Q: The target is the exodeoxyribonuclease 7 small subunit from Pseudomonadota: MSENLANLSFEQALQELEALVRRLEEGRLPLEEAISAYERGVALRSHCHAKLQAAKLKVDQIVLKANGESSLKPFDSAG

The starting antibody Fv, with heavy (HC) and light (LC) chains each numbered sequentially, is: VH: QITLKESGPTLVKPTQTLTLTCTFSGFSLSDTSIRISWIRQPPGKALEWLALISSAGNVYNNPSLKSRLTVTKDTSKNQVVLTMTNMDPVDTATYYCARGIPLPEFAYWGQGTLVTVSS VL: DIQMTQSPSSLSTSVGDRVTITCRASQGIRESLAWYQQKPGKAPKLLIYEAYILHSGVASRFSGSGSGTDFTFTISSLQPEDVATYFCQQDYSYPFTFGQGTKLEIK

Computed backbone of the complex, before any changes:
């Protein structure tokens, strides 16, 4: 699970996930290989999700900082 | 670090049986996604996939060579063994083992070992 | 068996040039195609898998495209270290098969 995932960008992980899903949908993999592909797909999905959550958290921090800055130092009170 | 290394005889006489061992490190065949392939390349010619063995022990062979090939694994020794019967001068090639998962299939290769079949 | 046919068989061009190599499968293989680089006396090195996905650590000047039966491998600007033989491989069905390769040289 953690072998190569730490080094994958969101875009790379998504590309690999999409390719694995396509292979699973084709039904050409033997059962053991389909299970292994599914397990890696779950790991890739979790990795993509974590990357999206990290991005959302950073955006939320920017919004909170802007709102907090507004509350603490109202523009008109200084001026 | 993932490494693979082929070992075995470099000279074999016609009709003899070739046995090659792939010894690897940095991973274990207890990981269900991993499989080891044997691939050969005659001098100056295209690569030819011979066989693969999955972590579960299932073997898939090139049909053109099926009757001559046996692939086994020893998970505790981190080894996969290829046995090829009735060697012929046309079987002279560099033999590689390679590791992958279904996607990508051959991401890591050993350095290869040249096997010459000659009287 | 699925036959993989590469063209050209050899190519000589200049540093900085764009290089294009093609691979044709004898039947549809969707995107199940990989590209490898092999230098004399060395094992193959995976560059691209699933037709277009760049393998980790591979330079961005390498790219691949195609689906079905017709596939293209491109080096956007040839570097001296790219002198090698390049070949495609399908992993759509057993037995896995390889193209015979394209030998790339610098003029």
């Amino acid at each position: 699970m953690s072998e190569n995932l730490a080094n994958l960008s969101f875009e790379q992980a998504l590309q690999e996930l999409e390719a694995l899903v396509r292979r699973l949908e084709e039904g050409r993999l033997p059962l053991e290989e389909a299970i292994s592909a599914y397990e890696r797909g779950v790991a890739l999905r979790s990795h993509c999700h974590a990357k999206l959550q990290a991005a959302k958290l950073k955006v939320d921090q920017i919004v909170l900082k802007a709102n907090g800055e507004s509350s603490l130092k109202p523009f008109d009170s200084a001026g | 670090q993932i490494t693979l290394k082929e070992s075995g005889p470099t000279l074999v006489k016609p009709t003899q049986t070739l046995t090659l061992t792939c010894t690897f490190s940095g991973f274990s065949l207890s990981d269900t996604s991993i499989r080891i392939s044997w691939i050969r390349q005659p001098p100056g010619k295209a690569l030819e996939w011979l066989a693969l063995i999955s972590s579960a022990g299932n073997v898939y062979n090139n049909p053109s060579l099926k009757s001559r090939l046996t692939v086994t694994k020893d998970t505790s020794k981190n080894q996969v063994v290829l046995t090829m019967t009735n060697m012929d001068p046309v079987d002279t090639a560099t033999y590689y083992c390679a590791r992958g998962i279904p996607l990508p299939e051959f991401a890591y290769w050993g350095q290869g070992t040249l096997v010459t079949v000659s009287s | 068996d699925i036959q993989m046919t590469q063209s050209p068989s050899s190519l000589s061009t200049s540093v900085g040039d764009r290089v294009t190599i093609t691979c044709r499968a004898s039947q549809g293989i969707r995107e199940s195609l990989a590209w490898y680089q092999q230098k004399p006396g060395k094992a193959p090195k995976l560059l691209i898998y699933e037709a277009y996905i760049l393998h980790s650590g591979v330079a961005s000047r390498f790219s691949g495209s195609g689906s079905g039966t017709d596939f293209t491998f491109t080096i956007s600007s040839l570097q001296p270290e790219d002198v090698a033989t390049y070949f495609c491989q399908q992993d759509y069905s057993y037995p896995f098969t390889f193209g015979q390769g394209t030998k790339l040289e610098i003029k």

All structures and binding effects here are predicted, not measured. What does HC A56R in CDR-H2 do?

A: The starting design has no reliable placement on the target, so the alanine's contacts are unknown. The candidate scores about level, remains unplaced and is not kept.

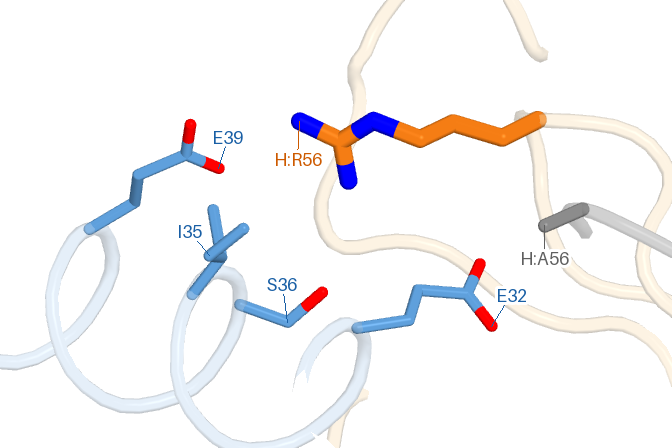
HC A56R near target E32, I35, S36 and E39, with the old side chain gray, the new one orange and target residues blue. In every panel, a dashed line is a polar contact in that particular model; the description keeps to bonds found in a majority of the models.

Q: What about HC L103K + LC Y49K, in CDR-H3 and the framework?

A: Neither original residue has dependable contacts. Predicted binding is weaker, and the placement is too uncertain to explain why.

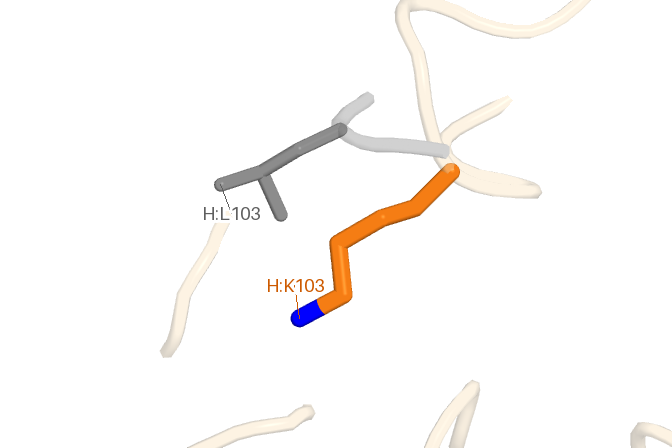
HC L103K, with the old binder overlaid on the new pose and no target residue near enough to draw.

Q: And HC L103Y + LC E50L, pairing CDR-H3 with CDR-L2?

A: Again the original partners are unknown. This pair scores below the baseline, with no trustworthy structure to interpret.

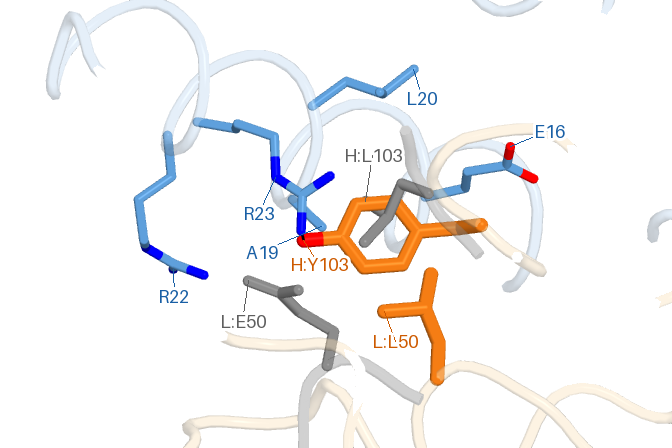
HC L103Y + LC E50L near target E16, A19, L20, R22 and R23.

Q: How does HC S33G in CDR-H1 fare?

A: The serine has no established partner. Removing its side chain leaves the prediction about the same and the placement unresolved.

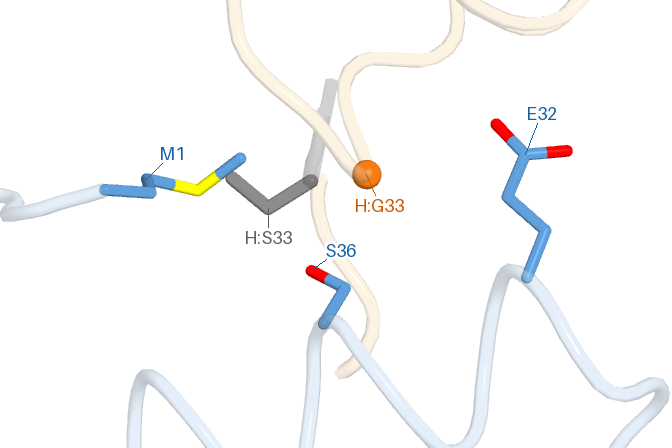
HC S33G near target M1, E32 and S36.

Q: And LC R30T in CDR-L1?

A: The arginine's contacts are also uncertain. Threonine scores much the same without settling the placement, so the starting design remains the baseline.

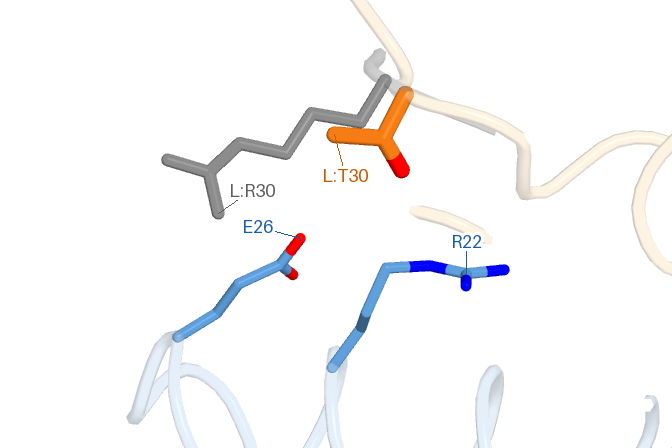
LC R30T near target R22 and E26.

Q: What happens with HC P104K in CDR-H3?

A: The proline has no assignable contacts. This candidate comes out ahead in the prediction and becomes the baseline. The antibody now has a defined placement, with the lysine forming salt bridges to target E3 and E16. These probably anchor the loop, outweighing repulsion from nearby target R40.

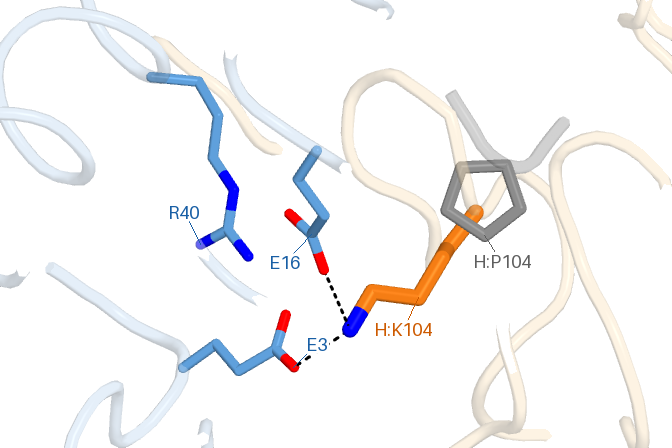
HC P104K near target E3, E16 and R40.

Q: What about adding HC N58G + LC R30Y?

A: HC N58 in CDR-H2 rests against target E32 and hydrogen-bonds to it, while LC R30 lies against target E26 in a salt bridge. Predicted binding is far weaker, and the placement becomes unreliable again. Losing polar links to both glutamates is a plausible cause, though the mutations' separate effects are unknown.

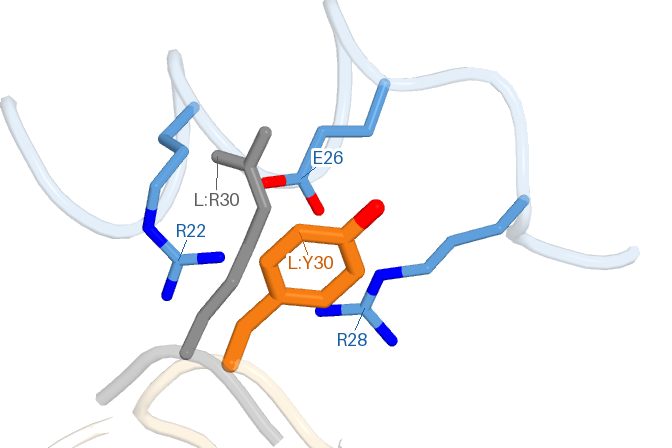
LC R30Y near target R22, E26 and R28.

Q: And HC A56R + LC E31Y?

A: HC A56 grazes target E32, and LC E31 in CDR-L1 forms a salt bridge with target R22. The modelled interaction gets stronger, so both mutations join the baseline. The arginine lies against target E32 and the tyrosine against R22, although some contacts with target E16 and Q12 disappear. The larger side chains may cover more surface. HC A56R alone changes little in the unplaced starting design, which cannot establish its share here.

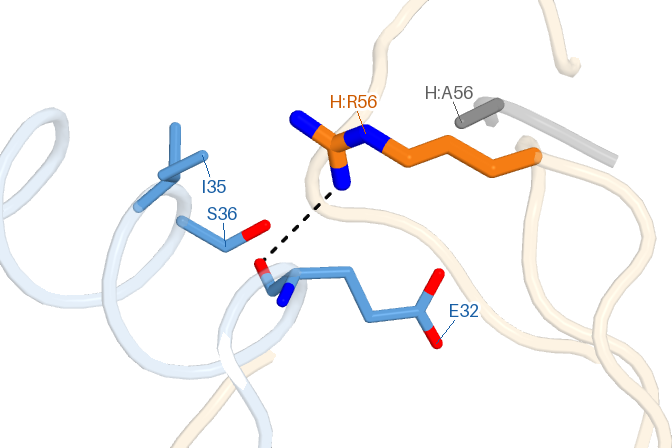
HC A56R near target E32, I35 and S36.

Q: What does HC I101D do in CDR-H3?

A: The isoleucine leans on target R40. With aspartate, the antibody is less likely to bind, by the model. The new residue only brushes target S2 and E3. Lost packing and an acid close to target E3 probably outweigh contacts gained elsewhere.

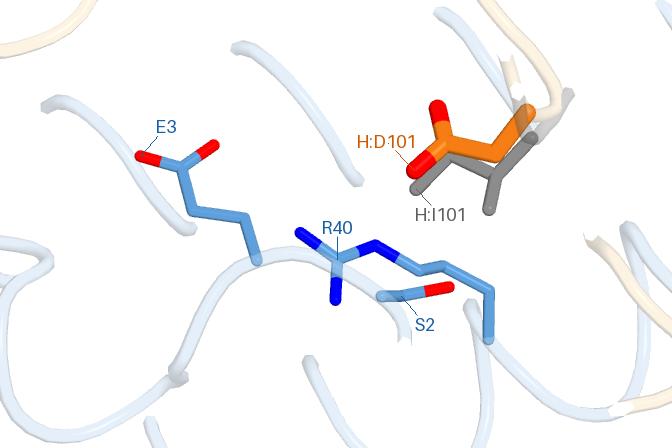
HC I101D near target S2, E3 and R40.

Q: How about HC Y60N + HC L103F?

A: HC Y60 in CDR-H2 lightly touches target P30, E32 and E33, while HC L103 nestles against target A19, L20 and R23. The candidate scores far below the baseline. The asparagine just reaches target E33, and the phenylalanine sits against target E16 and L20. HC R35 and HC P102 also lose packing. The ring may fit this helical patch poorly, but neither mutation is isolated.

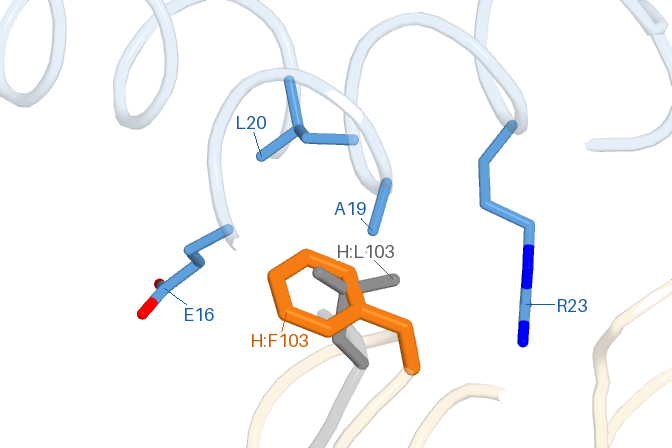
HC L103F near target E16, A19, L20 and R23.

Q: And HC I101Q + HC A107K, both in CDR-H3?

A: The isoleucine rests on target R40, and the alanine has no consistent partner. Predicted binding is about unchanged, so the baseline stays. The glutamine skims target E16 and R40, the lysine brings positive charge near that same arginine, and salt bridges to target E33 and E3 are lost. The contacts do not explain why the prediction holds up.

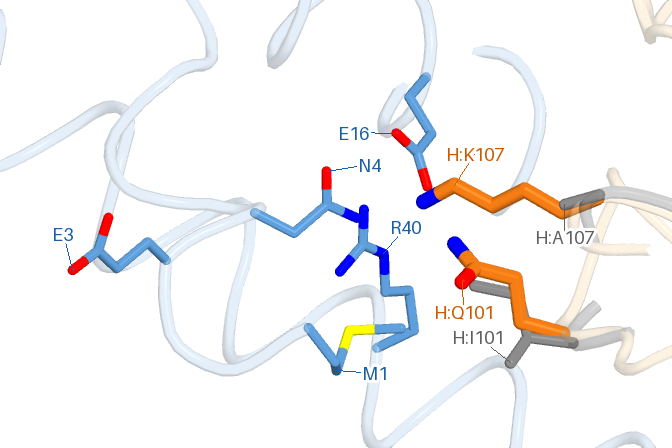
HC I101Q + HC A107K near target M1, E3, N4, E16 and R40.

Q: What about HC Y108S, at the end of CDR-H3?

A: The tyrosine only grazes target E3. The candidate roughly ties with the baseline and is set aside. Serine makes no lasting contact, suggesting a peripheral position, though a hydrogen bond to target E39 and the HC K104 bridge to target E16 drop out.

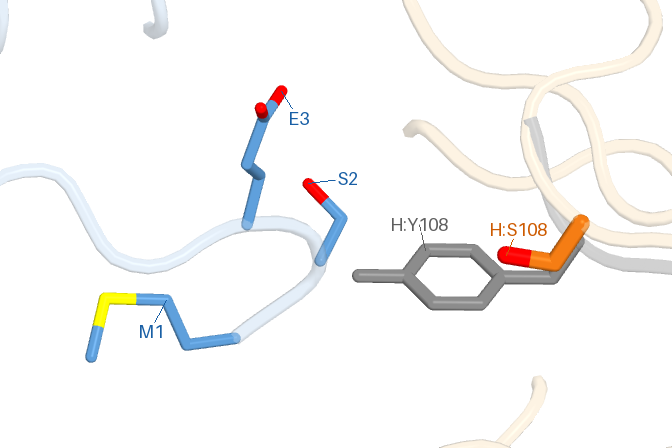
HC Y108S near target M1, S2 and E3.

Q: How does HC P102V in the same loop fare?

A: The proline sits against target S36 and A37. Valine scores above the baseline and is carried forward. It meets target E33 instead, while HC T32 loses its hydrogen bond to target E39. Releasing proline's backbone constraint may let the loop fit the helix better.

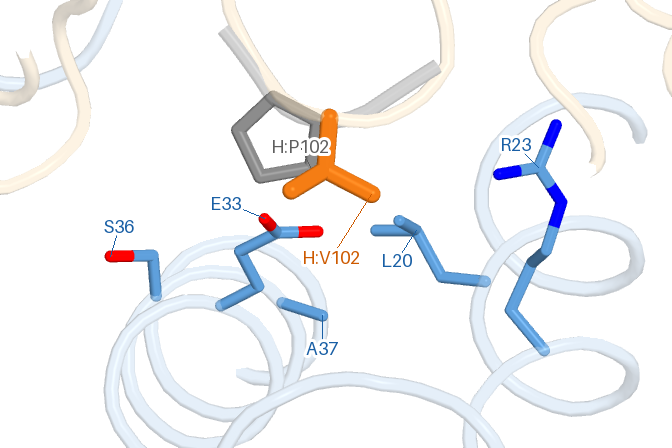
HC P102V near target L20, R23, E33, S36 and A37.

Q: And HC K104P + LC Y31Q?

A: The lysine bridges to target E16 beside R40, and the tyrosine covers target R22. The modelled interaction gets weaker. Proline has no stable contact, glutamine scarcely reaches target R22, and HC L103 slips off target R23. Losing the lysine's salt bridge probably matters, given the gain from HC P104K alone, but the LC mutation may contribute.

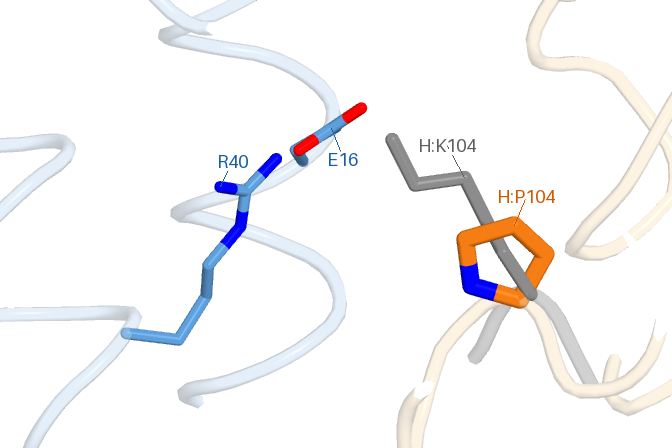
HC K104P near target E16 and R40.

Q: What does HC V102I do?

A: Valine rests against target E33. The prediction hardly moves, so valine stays. Isoleucine keeps that contact, suggesting room for an extra carbon, but new links from HC T32 and HC R56 to target E39 bring no clear benefit.

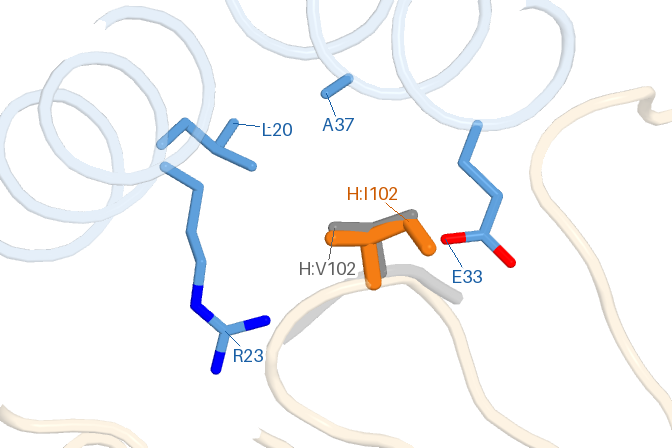
HC V102I near target L20, R23, E33 and A37.

Q: And HC R56S?

A: In this baseline, the arginine only brushes target E32 and I35. Serine scores about level and is not adopted. It hydrogen-bonds to target E32, perhaps offsetting contacts that HC N58 and HC Y60 lose with that glutamate.

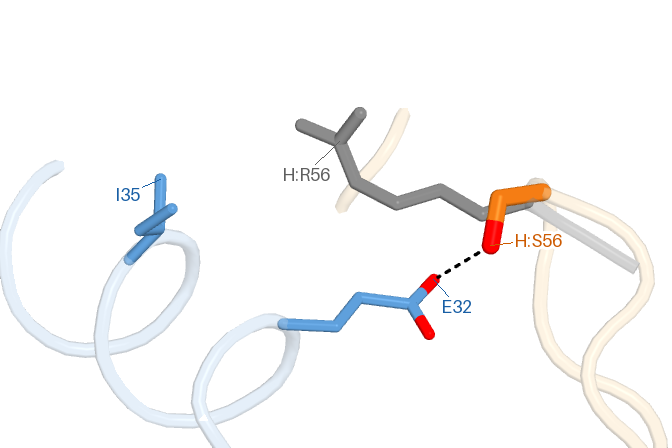
HC R56S near target E32 and I35.

Q: What about LC S56Y in CDR-L2?

A: The serine lightly touches target N7, L8 and Q12. Predicted binding stays similar, and the baseline stands. Tyrosine lies against target N7 and L8, but covering this edge apparently adds little.

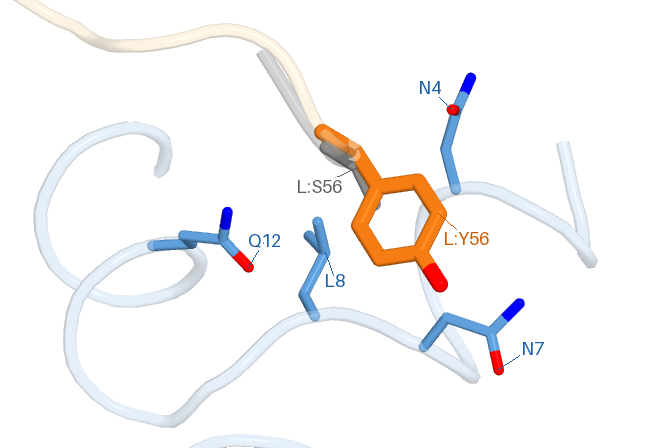
LC S56Y near target N4, N7, L8 and Q12.

Q: And LC Y31L?

A: The tyrosine lies against target R22. Leucine comes out about even in the prediction and is not kept. It covers the same arginine, although LC Y52 loses its hydrogen bond there, so an aromatic ring seems unnecessary at position 31.

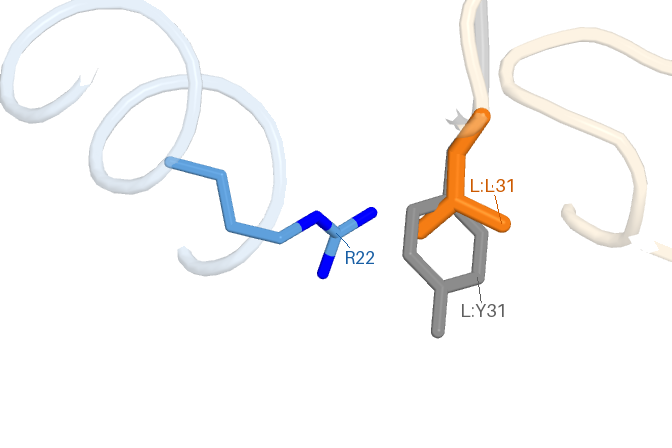
LC Y31L near target R22.

Q: Which design is best overall?

A: The one carrying HC A56R + HC P102V + HC P104K + LC E31Y scores far above the start and has a confidently modelled interface: VH: QITLKESGPTLVKPTQTLTLTCTFSGFSLSDTSIRISWIRQPPGKALEWLALISSRGNVYNNPSLKSRLTVTKDTSKNQVVLTMTNMDPVDTATYYCARGIVLKEFAYWGQGTLVTVSS VL: DIQMTQSPSSLSTSVGDRVTITCRASQGIRYSLAWYQQKPGKAPKLLIYEAYILHSGVASRFSGSGSGTDFTFTISSLQPEDVATYFCQQDYSYPFTFGQGTKLEIK

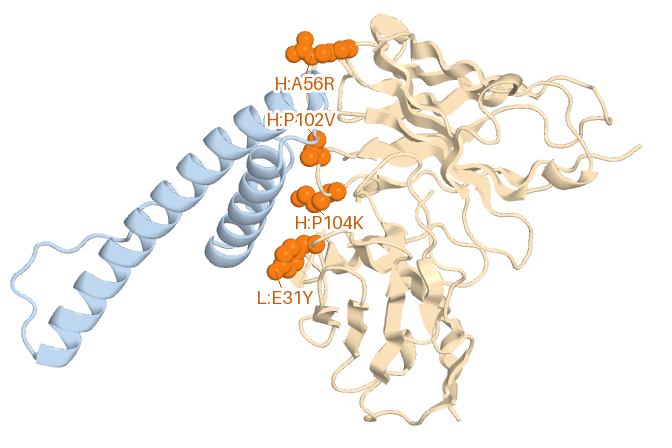
The final complex, with the target pale blue, the binder pale orange and side chains that differ from the start as orange spheres.

Q: What does this target want from a binder?

A: The predictions favor a hydrophobic CDR-H3 surrounded by matched charges. HC K104 supplies a positive charge for target E16, HC L103 fits against target A19, L20 and R23, and valine or isoleucine at HC 102 meets target E33. HC I101 rests on target E3 and R40, though glutamine is tolerated alongside HC A107K.

Around that loop, target E32 takes hydrogen bonds from HC S54, N58 and Y60, while target E33, E3 and E26 pair with HC R35, HC R99 and LC R30, respectively. Target R22 and R23 are met by acidic LC E50, with LC D91 also bridging to R23 and tyrosine or leucine at LC 31 covering R22. Many of these contacts are not probed individually.

The predictions disfavor aspartate at HC 101 and proline at HC 102 or 104. They also argue against lysine or aromatics at HC 103, and against losing HC N58 and LC R30 together, although those warnings rest on paired mutations.